Point mutations in a minibinder against a Bacillota L7Ae-family protein

The target is a ribosomal protein L7Ae/L30e/S12e/Gadd45 domain-containing protein from Bacillota.

Target sequence: MIISVKESNRINTLVGFSIKSRQVLIGSDAILNGKNSSAIGVILIDKNLSYNTQKKLNKLETKNCRLWILSNWEDLKVIKKGVKVISILKGNLCDAIIKTFLEEEYAGSKNDK

Starting binder sequence: QLMFPMTPEEDMLYRRQFRLLQQLQAARRAGDRRAVRRLKRKIRAVAEKLPDDKYMREAVEYFLSLP

The two are predicted to dock like this:
């Protein structure tokens, strides 16, 4: 699913805290080869990530593991330059990140009337 | 791999804060109002020990304000 960061201050706040709390896997190698793949709640991908890497990551998507391609990856200010994919482990921070994105989508849909 | 440099003290405090937030949400689901109040106080106490960081302060306030 392709999505944009609209509440960028809140998303950066929640992702930043997730990183500091060791709830984030950074980079495709950690995500694809990690022992915690079943613990992943959401995967956030830069639209500019290579096609072959995106294809491998798409295989991880399940009803319990969301995969979102961000159209505006650069708005994730807390992410180090060169990083094009992260995942957030299941938990309260992951839930808040997902809720924030879904609330933005609902608000956008309502405004499109 | 760490996007933000942290001292060992800060690293321990952020991990403690994460655990307290999980306990807060569990106490909310259980309807345990005394535990919610106690956990909110503990979360604020940990926040006072952390560096002044607008994003981290806002994350804490977000979770404290949830119903």
């Amino acid at each position: 699913m392709i999505i944009s960061v609209k509440e960028s201050n809140r998303i950066n706040t929640l992702v930043g805290f997730s990183i500091k709390s060791r709830q984030v896997l950074i980079g495709s190698d950690a995500i694809l080869n990690g022992k915690n793949s079943s613990a992943i709640g959401v995967i956030l991908i830069d639209k500019n990530l290579s096609y072959n890497t995106q294809k491998k990551l798409n295989k991880l998507e399940t009803k319990n593991c969301r995969l979102w391609i961000l159209s505006n990856w650069e708005d994730l200010k807390v992410i180090k330059k060169g990083v094009k994919v992260i995942s957030i482990l299941k938990g309260n921070l992951c839930d808040a990140i997902i809720k924030t994105f879904l609330e933005e989508e609902y608000a956008g849909s309502k405004n499109d009337k | 791999q760490l996007m933000f440099p942290m001292t060992p003290e800060e690293d321990m405090l952020y991990r403690r804060q994460f655990r307290l937030l999980q306990q807060l949400q569990a106490a909310r689901r259980a309807g345990d109002r005394r535990a919610v109040r106690r956990l909110k106080r503990k979360i604020r106490a940990v926040a006072e020990k952390l560096p002044d960081d607008k994003y981290m302060r806002e994350a804490v306030e977000y979770f404290l304000s949830l119903p």

All structures and effects on binding described here come from computational prediction, and none has been measured.

1. The first candidate carries F18Y and A26R, and its predicted affinity is essentially unchanged. In the binder's first helix, Y18 lies against target S21, Q23 and L93 just as the phenylalanine does. Position 26 makes no consistent contact as either alanine or arginine. The starting design remains the incumbent.

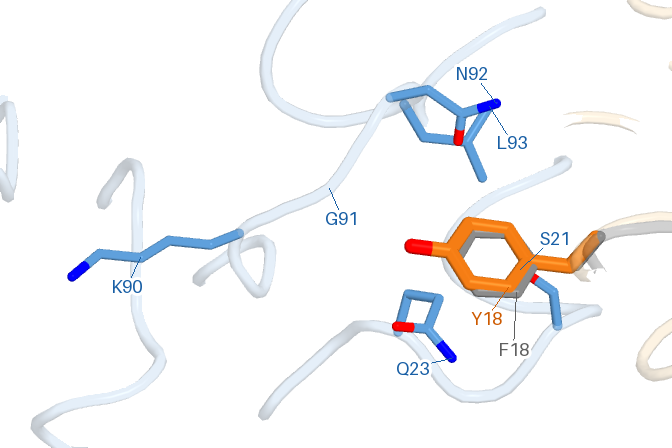
F18Y is shown with target S21, Q23, N92 and L93, with the old side chain in gray, the new one in orange and target residues in blue. Dashes in these pictures mark polar contacts in a single prediction; the text counts only contacts that most of the models share.

2. F18Y alone is expected to neither help nor hurt. The ring keeps its neighbors and now forms a hydrogen bond with target Q23, while binder Q25 comes to rest against target N92. A hydrogen bond can gain little if it merely replaces one to water, which may be the case here. The mutation is not retained.

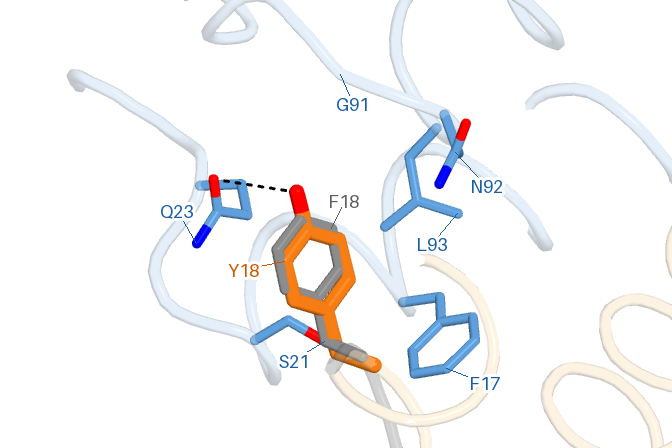
F18Y is shown with target F17, S21, Q23 and L93.

3. With D11S and F63Y, predicted affinity decreases. In the incumbent, binder D11 forms a salt bridge with target R22, and F63, in the third helix, sits among target L14, N92, L93 and A96. The candidate cannot be placed reliably, so its contacts are unknown. Either the missing charge or a hydroxyl in largely nonpolar surroundings could be responsible.

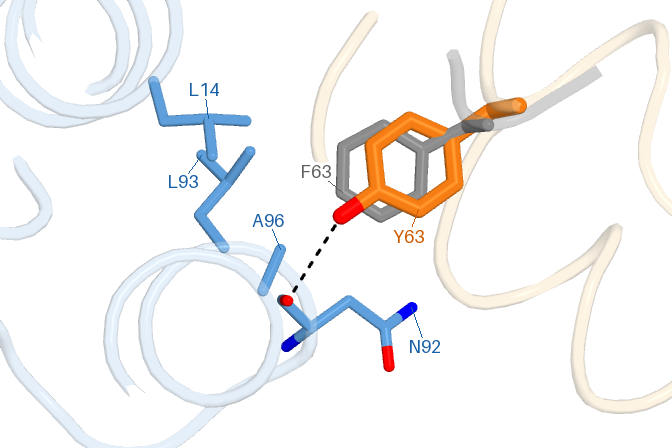
F63Y is shown with target L14, N92, L93 and A96.

4. Combining F18Y with Q22E is expected to help. Binder Q22 only grazes target N92, whereas E22 lies against it and forms hydrogen bonds to it, including to its backbone. Y18 again bonds to target Q23 and binder Q25 meets target N92, although binder F4 and Y14 lose touch with target G16 and F17, respectively. Since F18Y alone is neutral, the gain probably comes from the carboxylate, a strong hydrogen-bond acceptor, at least when Y18 is present. This candidate becomes the incumbent.

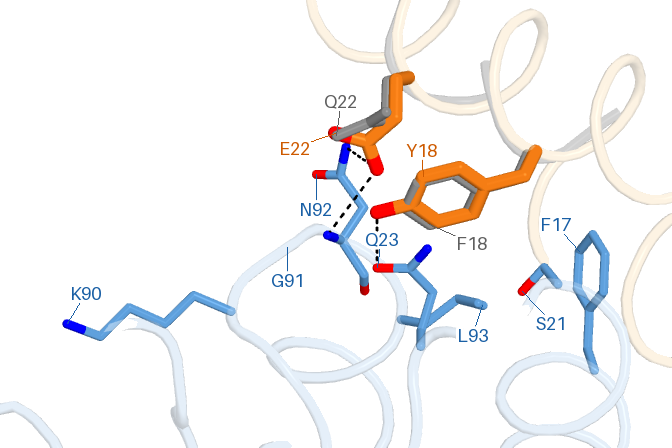
F18Y and Q22E are shown with target S21, Q23, G91, N92 and L93.

5. Predicted affinity falls with Y18R and F63L. Binder R18 still reaches target S21 and Q23 but gives up L93 and the hydrogen bond. L63 keeps target L14 and picks up F17, while leaving N92, L93 and A96. Among other shifts, a hydrogen bond from binder E22 to target N92 disappears. Removing both rings from target L93 is a plausible cause, but the two mutations cannot be separated.

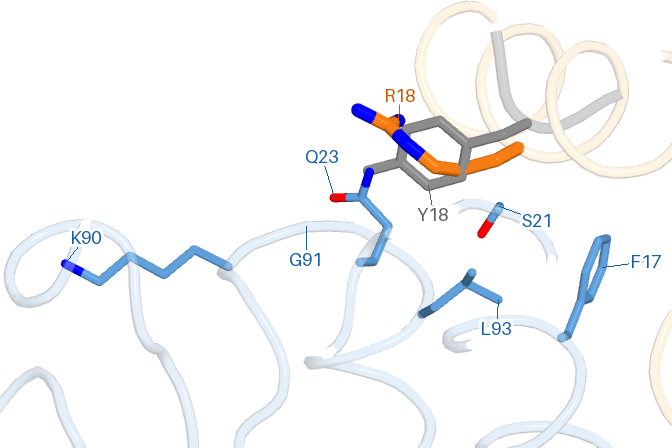
Y18R is shown with target F17, S21, Q23 and L93.

6. F4I makes no appreciable difference to predicted affinity. Binder F4, in the N-terminal loop, rests on target I19 and K20, whereas isoleucine finds no lasting partner. This suggests that the ring's contacts contribute little, and the incumbent stays.

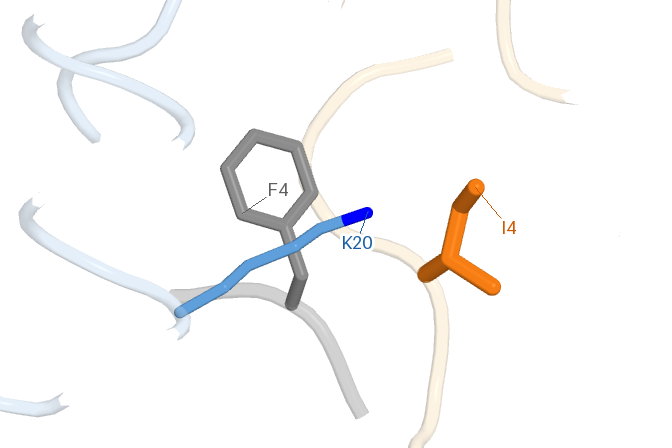
F4I is shown with target K20, with the old binder laid onto the new pose.

7. The pair Y18W and E22Q is expected to hurt. Tryptophan covers target S21, Q23 and L93 as tyrosine does, but without the hydrogen bond to Q23. Binder Q22 touches target G91 and N92 and keeps only the backbone part of the hydrogen bonding to N92. Farther away, binder E58 loses its bond to target N9. The result fits a preference for glutamate at 22, though the bulkier ring may also contribute.

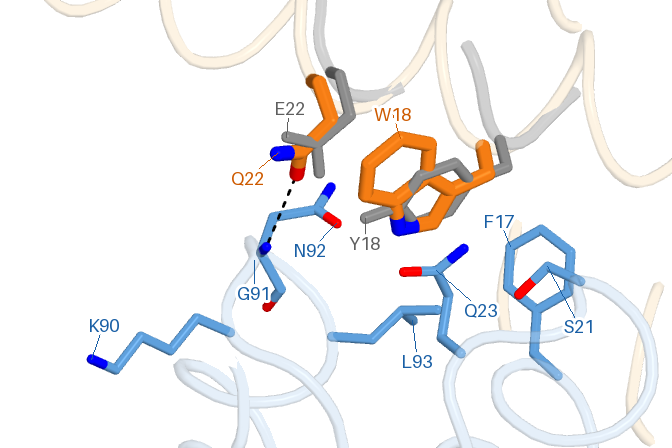
Y18W and E22Q are shown with target S21, Q23, G91, N92 and L93.

8. Binder mutation Q23E leaves predicted affinity about where it was. Although it adjoins E22 in the first helix, neither glutamine nor glutamate engages the target steadily from this position. An added negative charge appears to do little without a partner, and it is not carried forward.

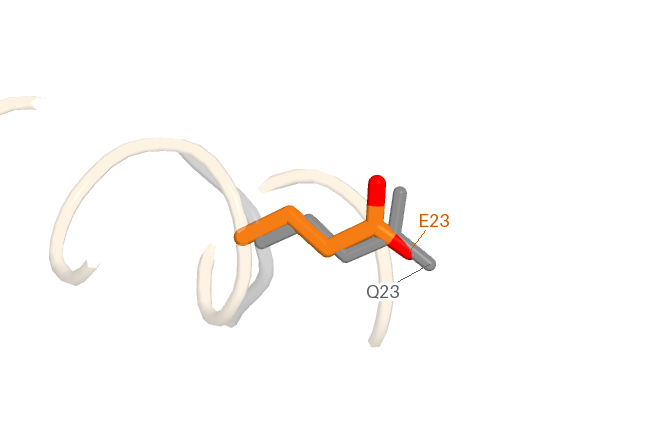
Binder Q23E is shown, with no target residue close enough to be drawn.

9. D11N with Y14R produces a large decrease in predicted affinity. In the incumbent, binder D11 pairs with target R22, and Y14 lies along target K20 and hydrogen-bonds to it. No dependable binding mode emerges for the candidate. Removing an acid and adding a base beside these positively charged target residues would plausibly be unfavorable, but the share of each mutation is unknown.

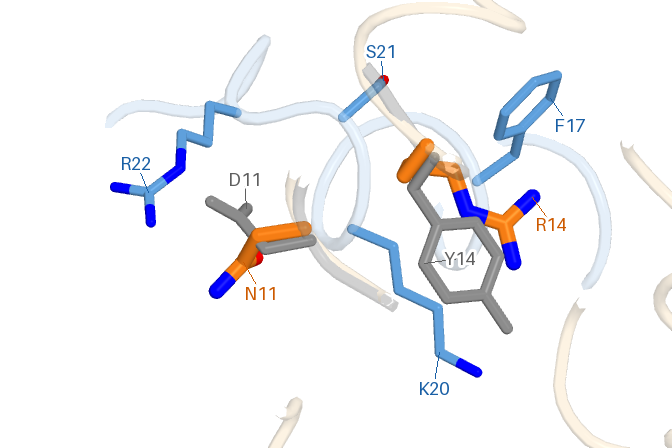
Y14R and D11N are shown with target F17, K20, S21 and R22, with the variant laid onto the earlier design's pose.

10. R29S and A59N together are expected to hurt severely. Binder R29 has only marginal contact with target N92, while A59, in the third helix, sits against target F17. The candidate's position on the target is uncertain. A polar amide pressed against an aromatic ring could be hard to accommodate, although an effect of losing the arginine cannot be excluded.

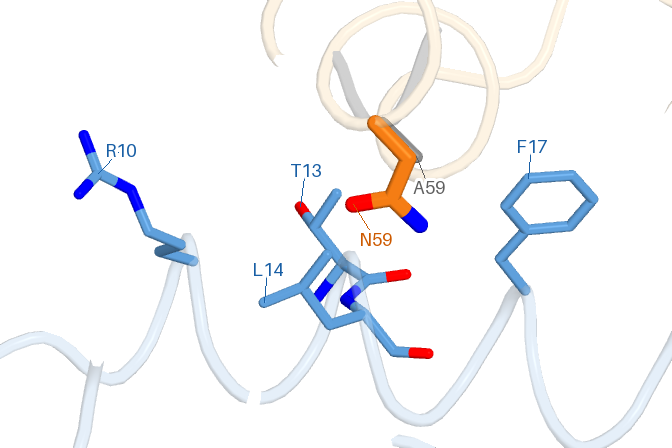
A59N is shown with target R10, T13, L14 and F17, with the variant laid onto the earlier design's pose.

11. For Y14D with E58Q, predicted affinity decreases. The mutations replace the binder tyrosine that lies along target K20 and the glutamate that hydrogen-bonds to target N9. Aspartate might seem a natural partner for lysine, but it is short and offers little surface to the lysine's hydrocarbon stem. The modelled complex is too uncertain to test this idea or to apportion the loss.

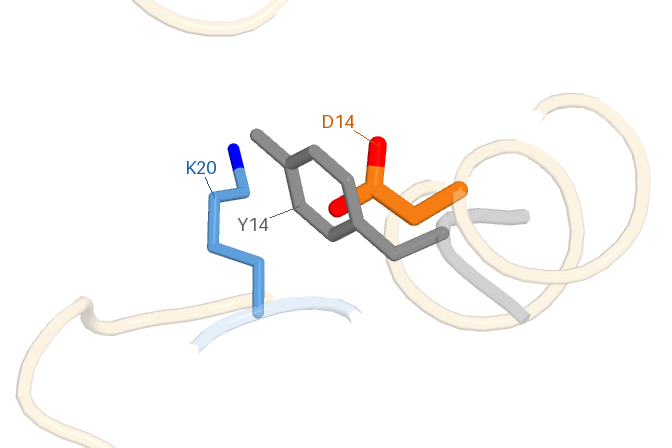
Y14D is shown with target K20.

12. Introducing D11Y and Y55R lowers predicted affinity sharply. Binder position 11 can no longer form the salt bridge with target R22, and position 55 loses the ring that rests on target T13 and V78. The new contacts cannot be established. Both mutations make the binder more positive against a surface rich in lysine and arginine, which may add to the cost.

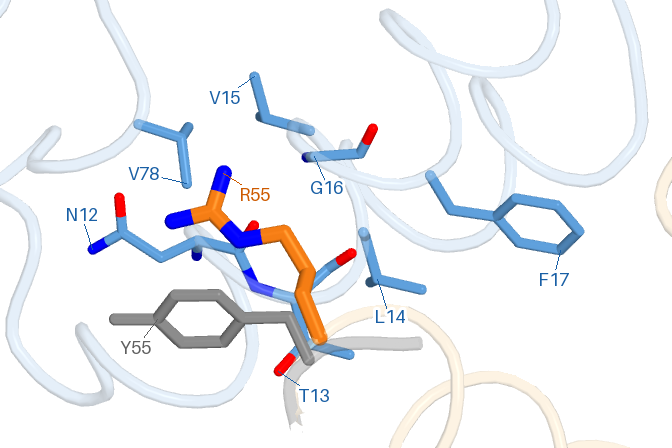
Y55R is shown with target T13, G16, F17 and V78, with the variant laid onto the earlier design's pose.

13. L21E alone is expected to hurt greatly. Binder L21 extends from the first helix to meet target L93, and the glutamate variant yields no convincing complex. The likely reason is that a carboxylate must shed water to approach this hydrophobic residue and receives no polar partner in return.

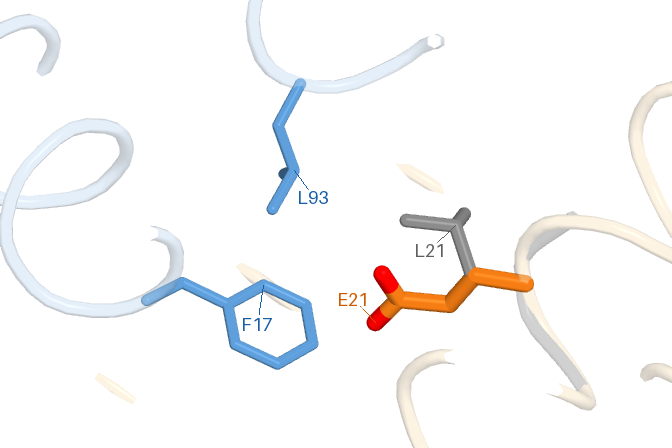
L21E is shown with target F17 and L93, with the variant laid onto the earlier design's pose.

14. With Y18S, predicted affinity goes down. Binder Y18 spans target S21, Q23 and L93 and hydrogen-bonds to Q23, whereas the serine variant has no well-defined placement. Serine keeps a hydroxyl but has little reach. Given that phenylalanine and tyrosine perform alike here, the ring's surface probably matters more than the hydroxyl.

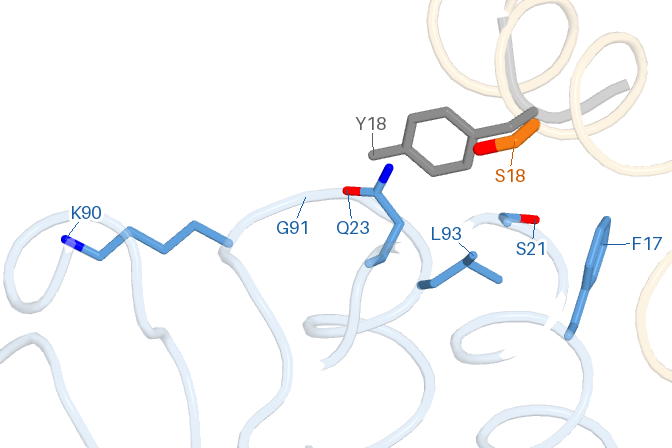
Y18S is shown with target F17, S21, Q23 and L93.

15. A large drop in predicted affinity follows F63E. Binder F63 occupies the patch formed by target L14, N92, L93 and A96, and with glutamate the docking becomes unreliable. Exchanging a ring for a charge among mostly nonpolar side chains is likely costly. The earlier tyrosine and leucine variants are consistent with a preference for phenylalanine, though each carries a second mutation.

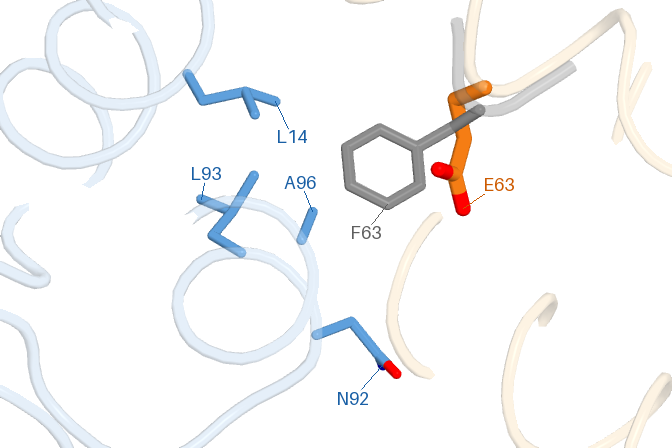
F63E is shown with target L14, N92, L93 and A96, with the variant laid onto the earlier design's pose.

16. Y14L is expected to hurt substantially. Binder Y14 offers target K20 both a flat surface and a hydrogen bond. Leucine is hydrophobic but has neither the ring nor the hydroxyl, and the prediction does not settle on a binding mode. Together with the arginine and aspartate variants, this suggests a specific fit for tyrosine, without showing which of its features matters more.

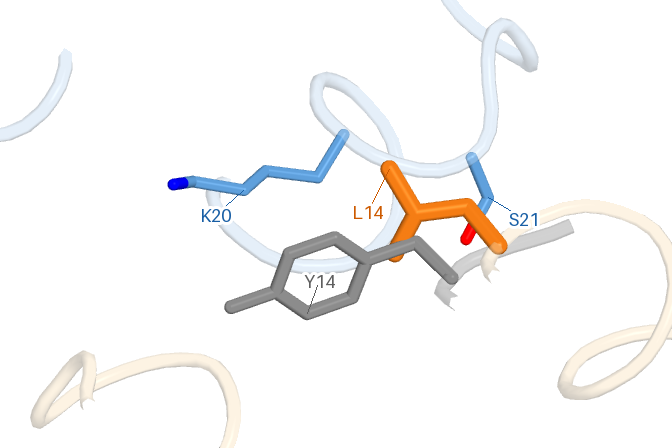
Y14L is shown with target K20 and S21.

17. The charge reversal E22K decreases predicted affinity. Binder E22 hydrogen-bonds to target N92, including its backbone, and lysine's side chain cannot act as an acceptor. The candidate's contacts are not reliably defined, but the result agrees with the glutamine comparisons in suggesting that this site favors a carboxylate.

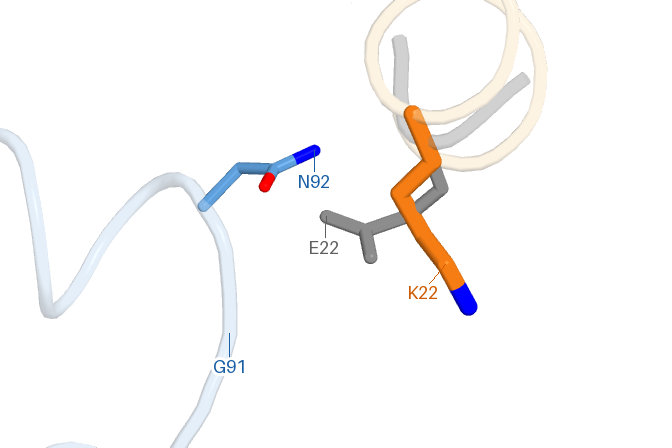
E22K is shown with target G91 and N92.

18. A59V brings a large increase in predicted affinity. Binder A59 reaches only target F17, whereas valine also contacts T13 and L14. Nearby contacts rearrange: binder F4 and Y55 meet target G16, and Y14 regains target F17, while F63 leaves target L14 and A96 and E58 loses its bond to target N9. The added methyl groups probably fill space that alanine leaves against the target helix, burying more nonpolar surface. The candidate becomes the incumbent, carrying Y18, E22 and V59.

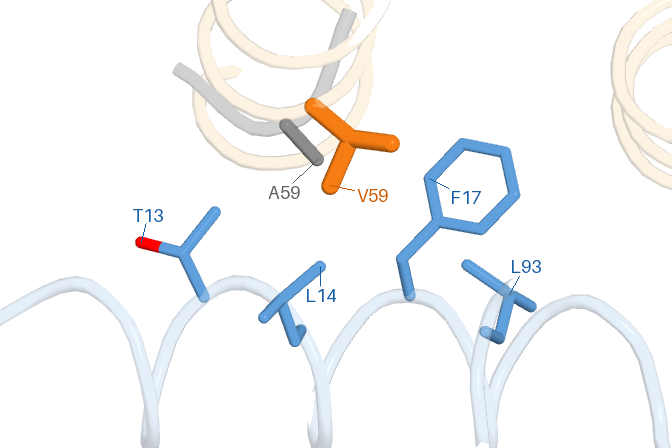
A59V is shown with target T13, L14, F17 and L93.

19. V59E is expected to hurt badly. Binder E59 still touches target T13 and L14 and forms a salt bridge with target R10, but it loses F17. The salt bridge from binder D53 to target K20 also disappears, as do the contacts of binder F4 and Y55 with target G16. The new ion pair apparently cannot repay the cost of placing a charge in this nonpolar site, a reading that also fits the poor result of the candidate with polar N59.

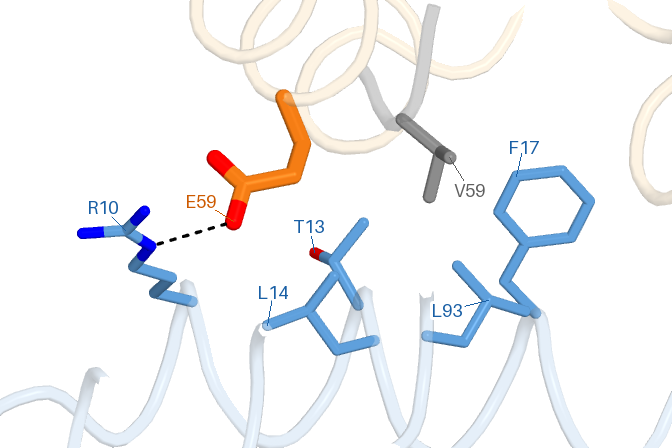
V59E is shown with target R10, T13, L14, F17 and L93.

The best design overall is candidate 18, which differs from the start by F18Y, Q22E and A59V. Its predicted affinity is much higher than that of the starting design, and its interface is modelled with confidence.

Final binder sequence: QLMFPMTPEEDMLYRRQYRLLEQLQAARRAGDRRAVRRLKRKIRAVAEKLPDDKYMREVVEYFLSLP

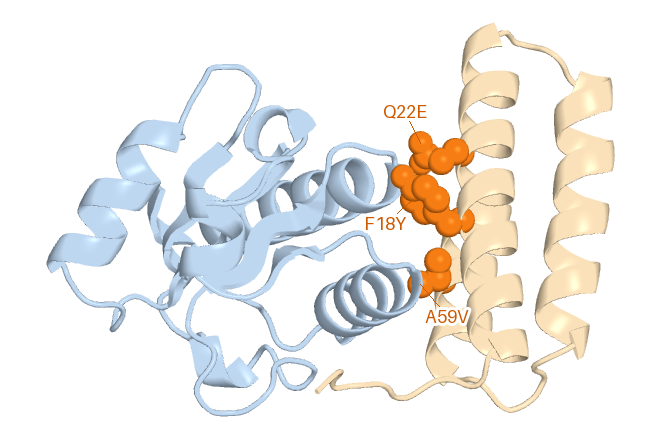
The final complex is shown with the target in pale blue, the binder in pale orange and the side chains that differ from the start as orange spheres.

The predictions favor a binder that covers the target's hydrophobic patch around L14, F17 and L93 with well-fitted nonpolar side chains. Binder position 59 does best with a compact, branched valine against target T13, L14 and F17. Leucine is favored at 21, beside target F17 or L93 depending on the model, and phenylalanine at 63, beside target N92 and L93. Position 18 suits phenylalanine or tyrosine across target S21, Q23 and L93.

Around this patch, the predictions favor tyrosine at binder position 14 for target K20 and glutamate at 22 for target N92. Binder D11, paired with target R22, and Y55, against target T13, G16 and V78, also appear worth keeping, although they are changed only alongside other mutations. The substitutions tried at binder positions 4, 23 and 26 make little difference.

The changes to avoid, on these predictions, are glutamate at binder positions 21, 59 or 63, even where it gains a salt bridge, loss of the ring at 14 or 18, and a positive charge at 22.